User: The target is an archaeal mRNA interferase: MPTKYLKNIKPGEIWIVELSIKINNTVGHETKKTRPCLVIANSPVAKMITEIPLQSNLDTSNLPYTHLIKKSQKNKLKHDSIAVIFQMRSLDRKRFRNFLGVINDKDLIKIKTLLKDFLNL

The starting design is a nanobody: QGQLVESGGGLVQPGGSLRLSCADAGSTISNKNMAWYRQAPGKERELVARIDAADDTGYADFVKGRFTISRDNAKSTLYLQMNSLKPEDTAMYYCARIRFISRSFYFYWGQGTRVTVSA

This is the structural model for those sequences.
């Protein structure tokens, strides 16, 4: 049982996450899509992670509830990316493939402010 | 539940300035996703300027430095400062609150204020 080797996934971390798998038992096709995602909350008892996906298509910044994160040495993003707050989801932690980096405090504060409005808090 | 009310529109000559205001009588607009849209006769409503809950702003390409969106948290009032006005800016201007509910964007509109730019 390798539980003592599990990485503790923390809020503020950016992970490469498997967002979709289409499993079709009759066809044998699997469609895998991975994307950098910002971790917002970890529910370890439920083994669920709440995340906001990041995408590199900057035209998305025209939509409400989005925030531009510029790539940096700390966050290790390949491209400037858009946090798409309205696509926030809770996913099984096993979808979290590998750690990428950590968001800076300024971006995280702004994302949390937008999330508060999104959730009507 | 409030109702958005715009004011400050009017007749102005080209090159002139106007400041539009928007308030919600029943709630605060501080820390909310808000926007100004406009609609000229025979055209669809189009975005002019937006401000999000974190006070980040964005503008339509045609604005290019002439208009400034801002918010006064103490007065719970949204503004659009319009400078260097042109005849093509003639339109009904609407304040909007934008929400994302049940996977859809919802726009809550005010009644609008008219801006006319003519010599």

How does it sit on the target?

Model: Its CDR1 and CDR2 loops meet a target helix carrying Lys110, Thr113, Leu114 and Asp117, while binder Arg50 reaches the backbone of target Ser61. CDR3 covers a hydrophobic patch formed by the target's Pro64, Tyr65, Phe86 and Phe118. Numbering is sequential along each chain, with no antibody scheme. All complexes here are computed models, and the outcomes are predictions drawn from them, not measurements.

User: What does Lys32Arg do in CDR1?

Model: The predicted effect is positive, and this design becomes the running best. Lysine only grazes target Asp117. Arginine rests against it, forms a salt bridge with it and hydrogen-bonds to the backbone of target Leu121. Its broad guanidinium group probably serves both partners at once.

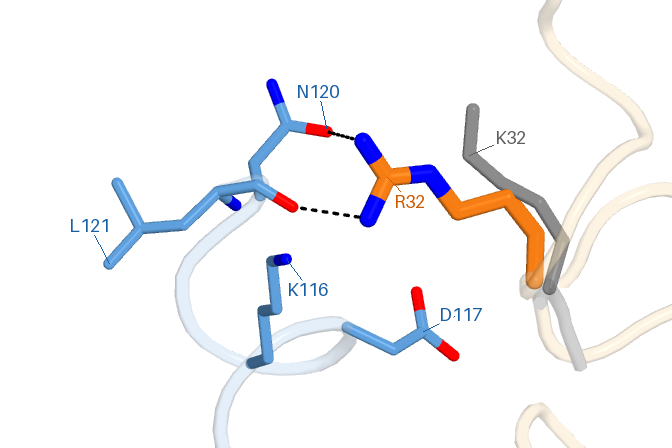
Lys32Arg near target Asp117 and Leu121, with the old side chain gray, the new one orange and target residues blue. Each close-up shows one of several predicted models, with close polar atoms joined by dashes; some don't hold up in repeat predictions, and the text doesn't count them.

User: And Ala54His in CDR2?

Model: It has a strongly negative predicted effect. Alanine sits against target Lys110 and Thr113, whereas the histidine design cannot be placed reliably. The ring may be too large for a spot so near the helix.

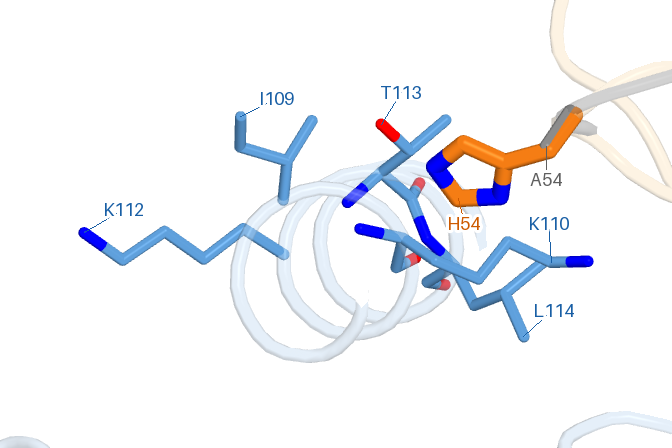
Ala54His laid onto the earlier design's pose, near target Lys110 and Thr113.

User: What about Phe100Met in CDR3?

Model: The prediction is negative, so Phe100 stays. Methionine touches the same target residues, Tyr65, Phe86 and Phe118, but a flexible chain probably fits this aromatic cluster less well than a ring. Binder Phe105 also loses contact with target Phe86, and binder Asp52 loses a salt bridge to target Lys110.

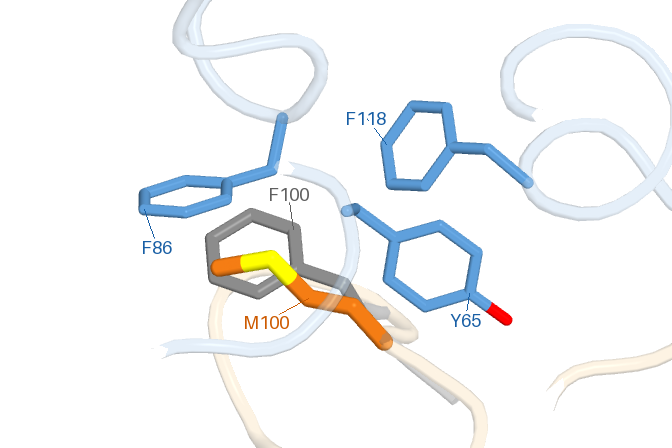
Phe100Met with target Tyr65, Phe86 and Phe118.

User: How does Arg32Tyr fare?

Model: Its predicted effect is strongly negative. Tyrosine lacks the charge for arginine's salt bridge to target Asp117, and its rigid ring may fit poorly. With no dependable pose for this design, that remains an inference.

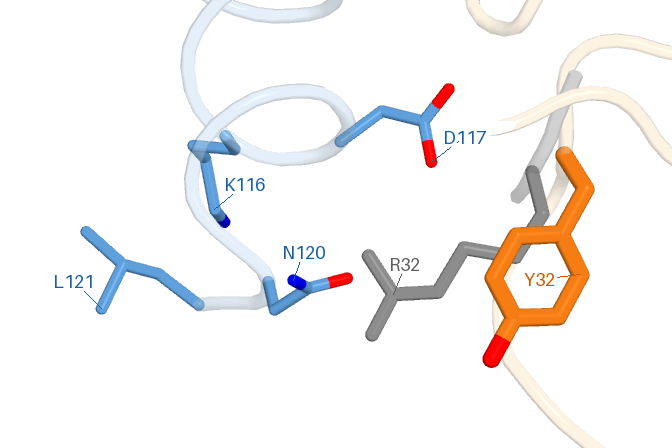
Arg32Tyr beside target Asp117, Asn120 and Leu121.

User: What happens with Ala53Asn in CDR2?

Model: A large negative effect is predicted. Alanine lies against target Asp117, and with asparagine the binder's placement becomes uncertain. There is plausibly little room against the helix for a larger, polar group.

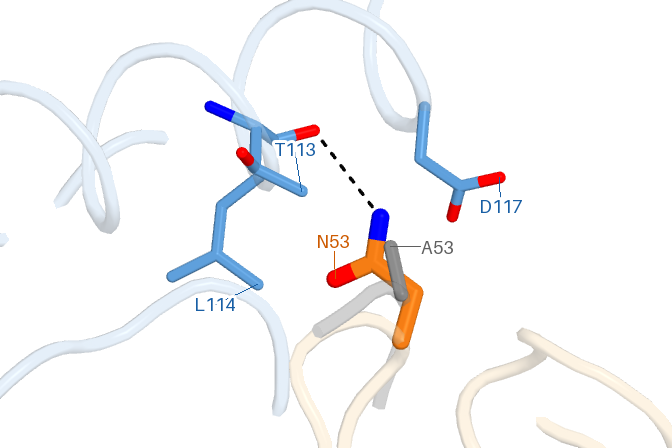
Ala53Asn near target Thr113, Leu114 and Asp117.

User: And Asp52Tyr, next door?

Model: The predicted effect is strongly negative. In the running best, the aspartate pairs with target Lys110 and touches target Leu114. The tyrosine design yields no trustworthy pose; added bulk, lost charge or both could be responsible.

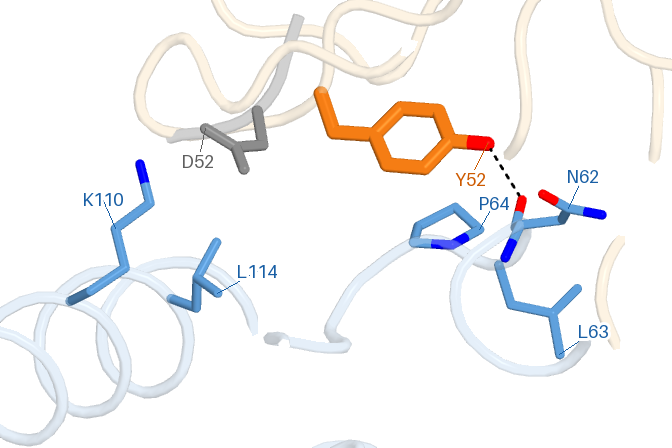
Asp52Tyr with target Pro64, Lys110 and Leu114.

User: What does Gly58Lys do in CDR2?

Model: The prediction is positive, and Lys58 joins Arg32 in the running best. Glycine has no consistent contact, and lysine only brushes target Ser61. Binder Arg50 gains a hydrogen bond to the backbone of target Asn62, while binder Asp52 loses its salt bridge to target Lys110. The benefit may be indirect, as lysine's own contact hardly explains it.

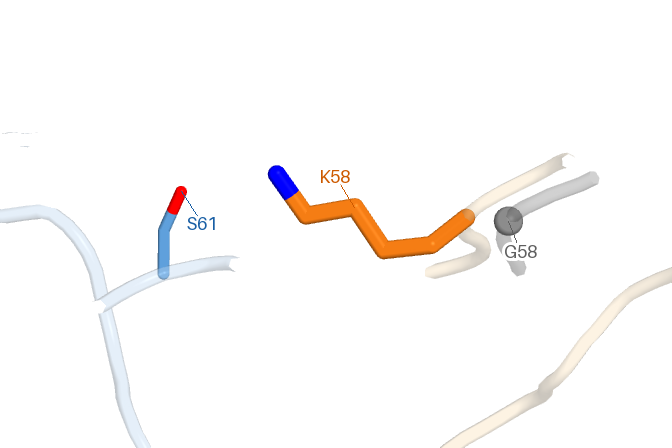
Gly58Lys beside target Ser61.

User: How about Phe100Leu?

Model: A negative effect is predicted. Leucine still meets target Tyr65, Phe86 and Phe118, and binder Ala54 gains contact with target Leu114. However, binder Asn33, Ile98 and Phe105 lose their packing against target Tyr65, Pro64 and Phe86, respectively. The ring seems to help seat the surrounding residues.

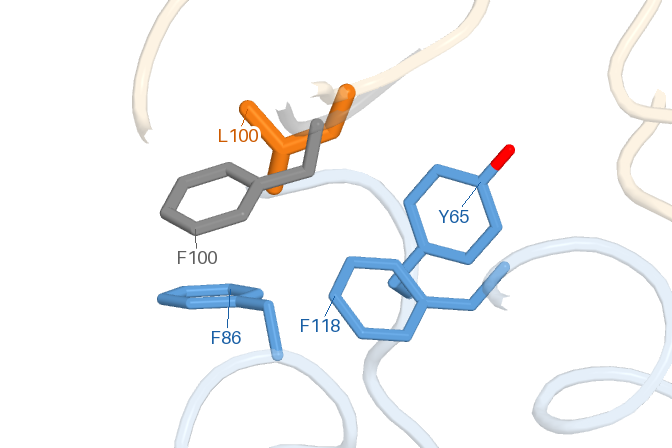
Phe100Leu among target Tyr65, Phe86 and Phe118.

User: And Phe100Tyr?

Model: The predicted effect is about neutral, so the running best keeps phenylalanine. Tyrosine holds the same aromatic partners, and binder Arg32 gains contact with target Asn120. Set beside methionine and leucine, this suggests that the ring matters and the hydroxyl is merely tolerated.

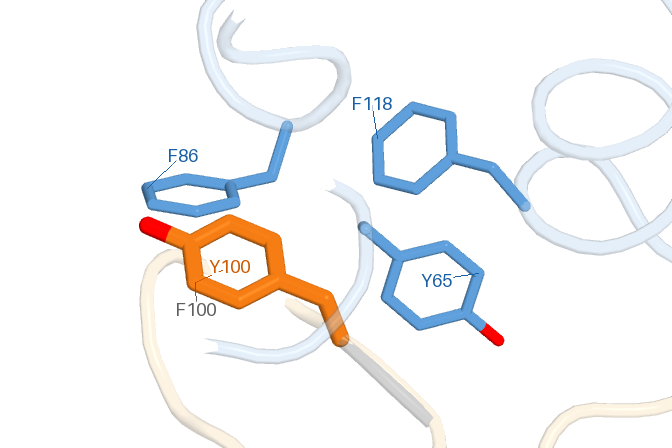
Phe100Tyr with target Tyr65, Phe86 and Phe118.

User: What comes of Arg50Leu in CDR2?

Model: The prediction is strongly negative. Arginine hydrogen-bonds to the target backbone at Ser61, Asn62 and Leu63 and leans on Pro64. Leucine's side chain cannot donate such bonds and scarcely reaches target Asn62 and Pro64. Binder Lys58 takes over some of the backbone bonding, apparently not enough, while binder Arg32, Asn33 and Arg97 each lose a contact.

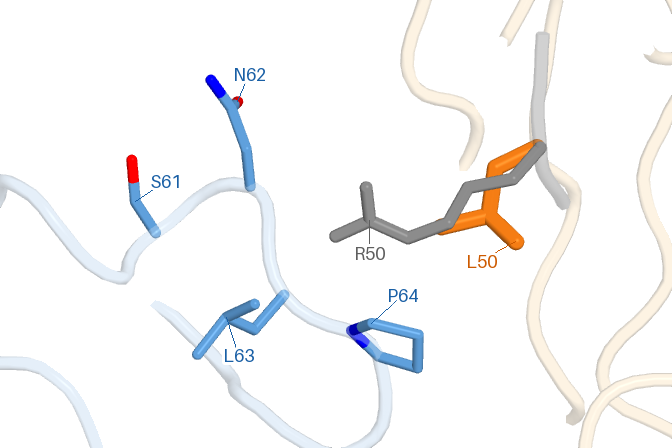
Arg50Leu beside target Ser61, Asn62, Leu63 and Pro64.

User: What about Asn33Thr in CDR1?

Model: The predicted effect is strongly positive, and Thr33 enters the running best. Like asparagine, threonine lies against target Tyr65 and bonds through its backbone to target Asp117, but it adds a side-chain hydrogen bond to that aspartate. Its short, branched side chain probably holds the hydroxyl well placed for the carboxylate. Binder Arg32 also settles against target Asn120.

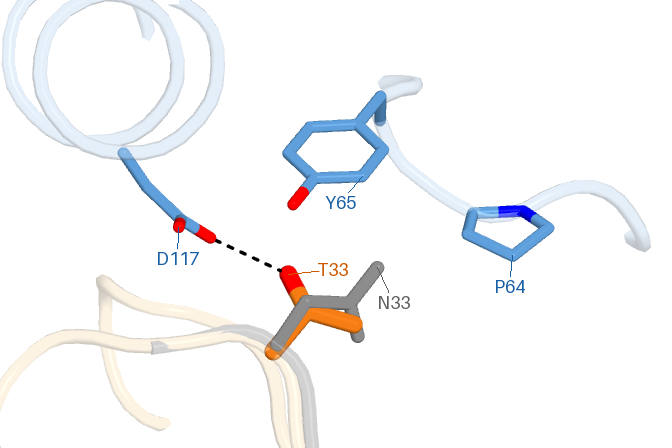
Asn33Thr near target Pro64, Tyr65 and Asp117.

User: How does Phe105Pro in CDR3 fare?

Model: It has a large negative predicted effect. Phenylalanine covers target Leu63, Pro64 and Phe86, while proline makes no lasting contact. Binder Phe100 picks up target Pro64, but that seems a poor replacement for the lost hydrophobic cover. Proline may also distort the loop.

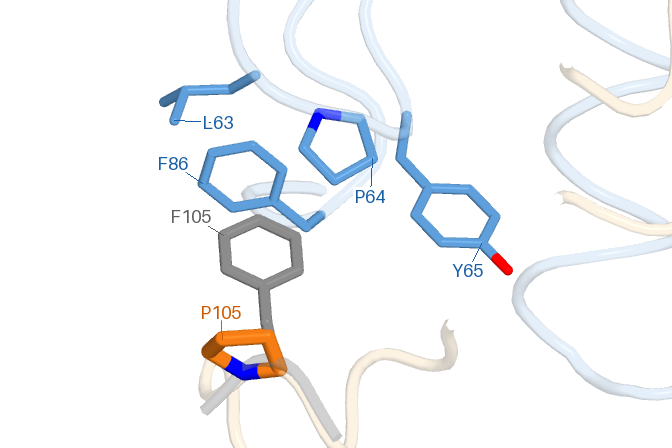
Phe105Pro with target Leu63, Pro64 and Phe86.

User: And Ile101Val, in the same loop?

Model: The prediction is essentially unchanged, and Ile101 stays. Neither side chain engages the target consistently, which probably explains why trimming a carbon matters so little.

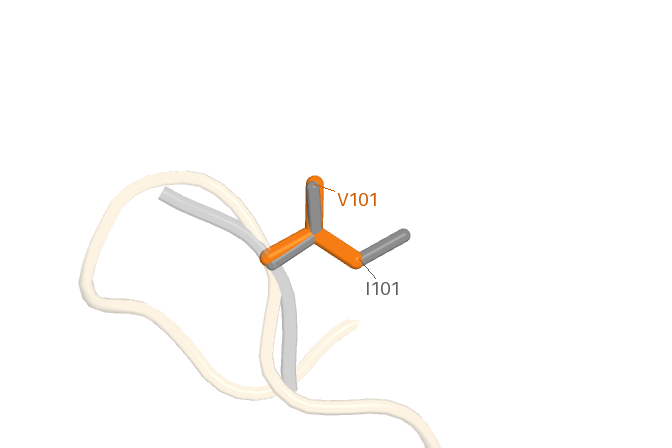
Ile101Val, with no target residue close enough to be drawn.

User: What does Arg97Ser do in CDR3?

Model: Its predicted effect is negative. Arginine makes a salt bridge with target Asp117 and a hydrogen bond to target Asn120, and the short, uncharged serine keeps neither. Binder Arg32 also loses its bond to target Leu121, and binder Thr33 its contact with target Tyr65, so Arg97 may help position CDR1.

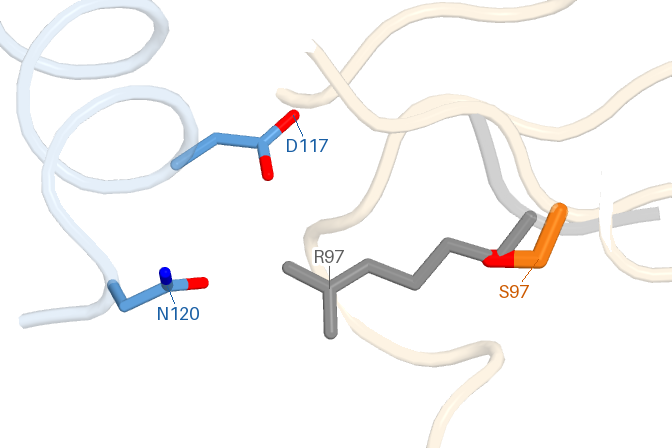
Arg97Ser near target Asp117 and Asn120.

User: What about Asn31Gly in CDR1?

Model: It comes out about neutral in the prediction and is not carried forward. Both residues only skim target Asp117, so this side chain appears to contribute little.

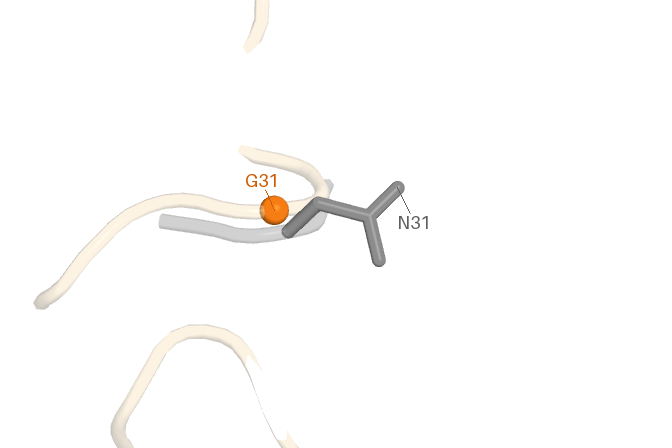
Asn31Gly, with no target residue near enough to appear.

User: And Phe107Asn in CDR3?

Model: No appreciable change is predicted, and Phe107 remains. Neither residue has a stable target contact. Binder Thr33 loses its packing against target Tyr65, apparently at little cost.

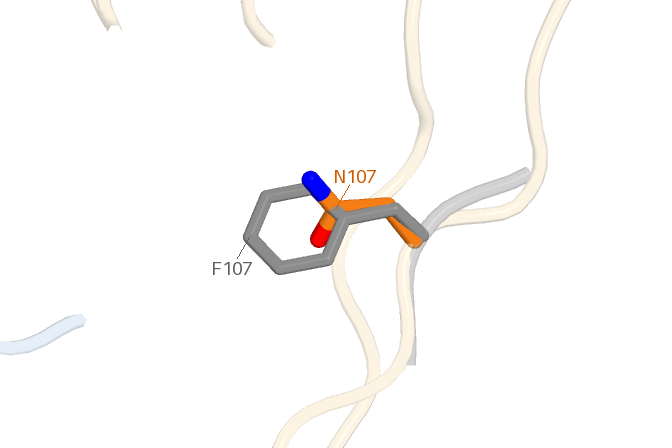
Phe107Asn, with no target residue within drawing range.

User: How does Arg32Leu fare?

Model: The predicted effect is negative. Leucine barely reaches target Asp117, giving up arginine's salt bridge there, its contact with target Asn120 and its bond to the backbone of target Leu121. Binder Arg97 also loses its hydrogen bond to target Asn120. Since lysine and tyrosine fall short too, this site probably rewards charge combined with arginine's reach and hydrogen bonding.

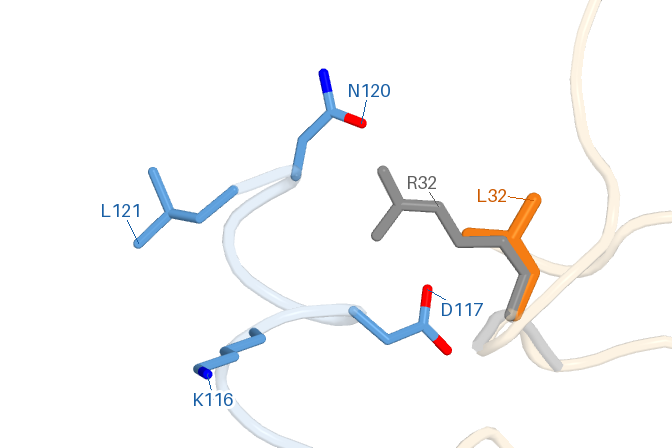
Arg32Leu beside target Asp117, Asn120 and Leu121.

User: Which design is best overall?

Model: Lys32Arg/Asn33Thr/Gly58Lys, which has a confidently modelled interface and a strongly positive predicted effect relative to the start. Its sequence is: QGQLVESGGGLVQPGGSLRLSCADAGSTISNRTMAWYRQAPGKERELVARIDAADDTKYADFVKGRFTISRDNAKSTLYLQMNSLKPEDTAMYYCARIRFISRSFYFYWGQGTRVTVSA

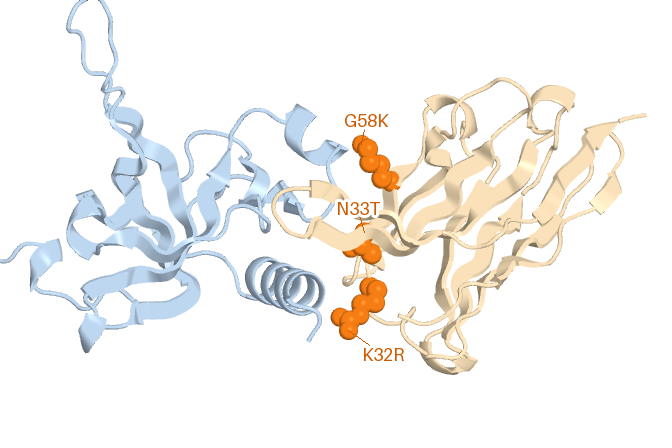
The whole final complex, with the target pale blue, the binder pale orange and the side chains of Lys32Arg/Asn33Thr/Gly58Lys as orange spheres.

User: So what does this target want from a binder?

Model: The predictions favor surrounding target Asp117 with positive charge and hydrogen-bond donors: arginine at binder positions 32 and 97, and threonine at 33. Over the target's hydrophobic patch around Pro64, Tyr65 and Phe86, they favor aromatic rings, with phenylalanine or tyrosine at binder position 100 and phenylalanine at 105. Binder Arg50 supplies hydrogen bonding to the target backbone around Asn62, and lysine is preferred to glycine at binder position 58, for less clear reasons.

Against the helix carrying target Lys110 and Thr113, the predictions favor the binder's compact Asp52, Ala53 and Ala54 over the larger replacement tried at each. They argue against adding bulk there, exchanging the interface arginines for uncharged residues, or removing the rings that meet the patch. Binder positions 31, 101 and 107 make little or no contact and tolerate the substitutions tried, with no predicted gain.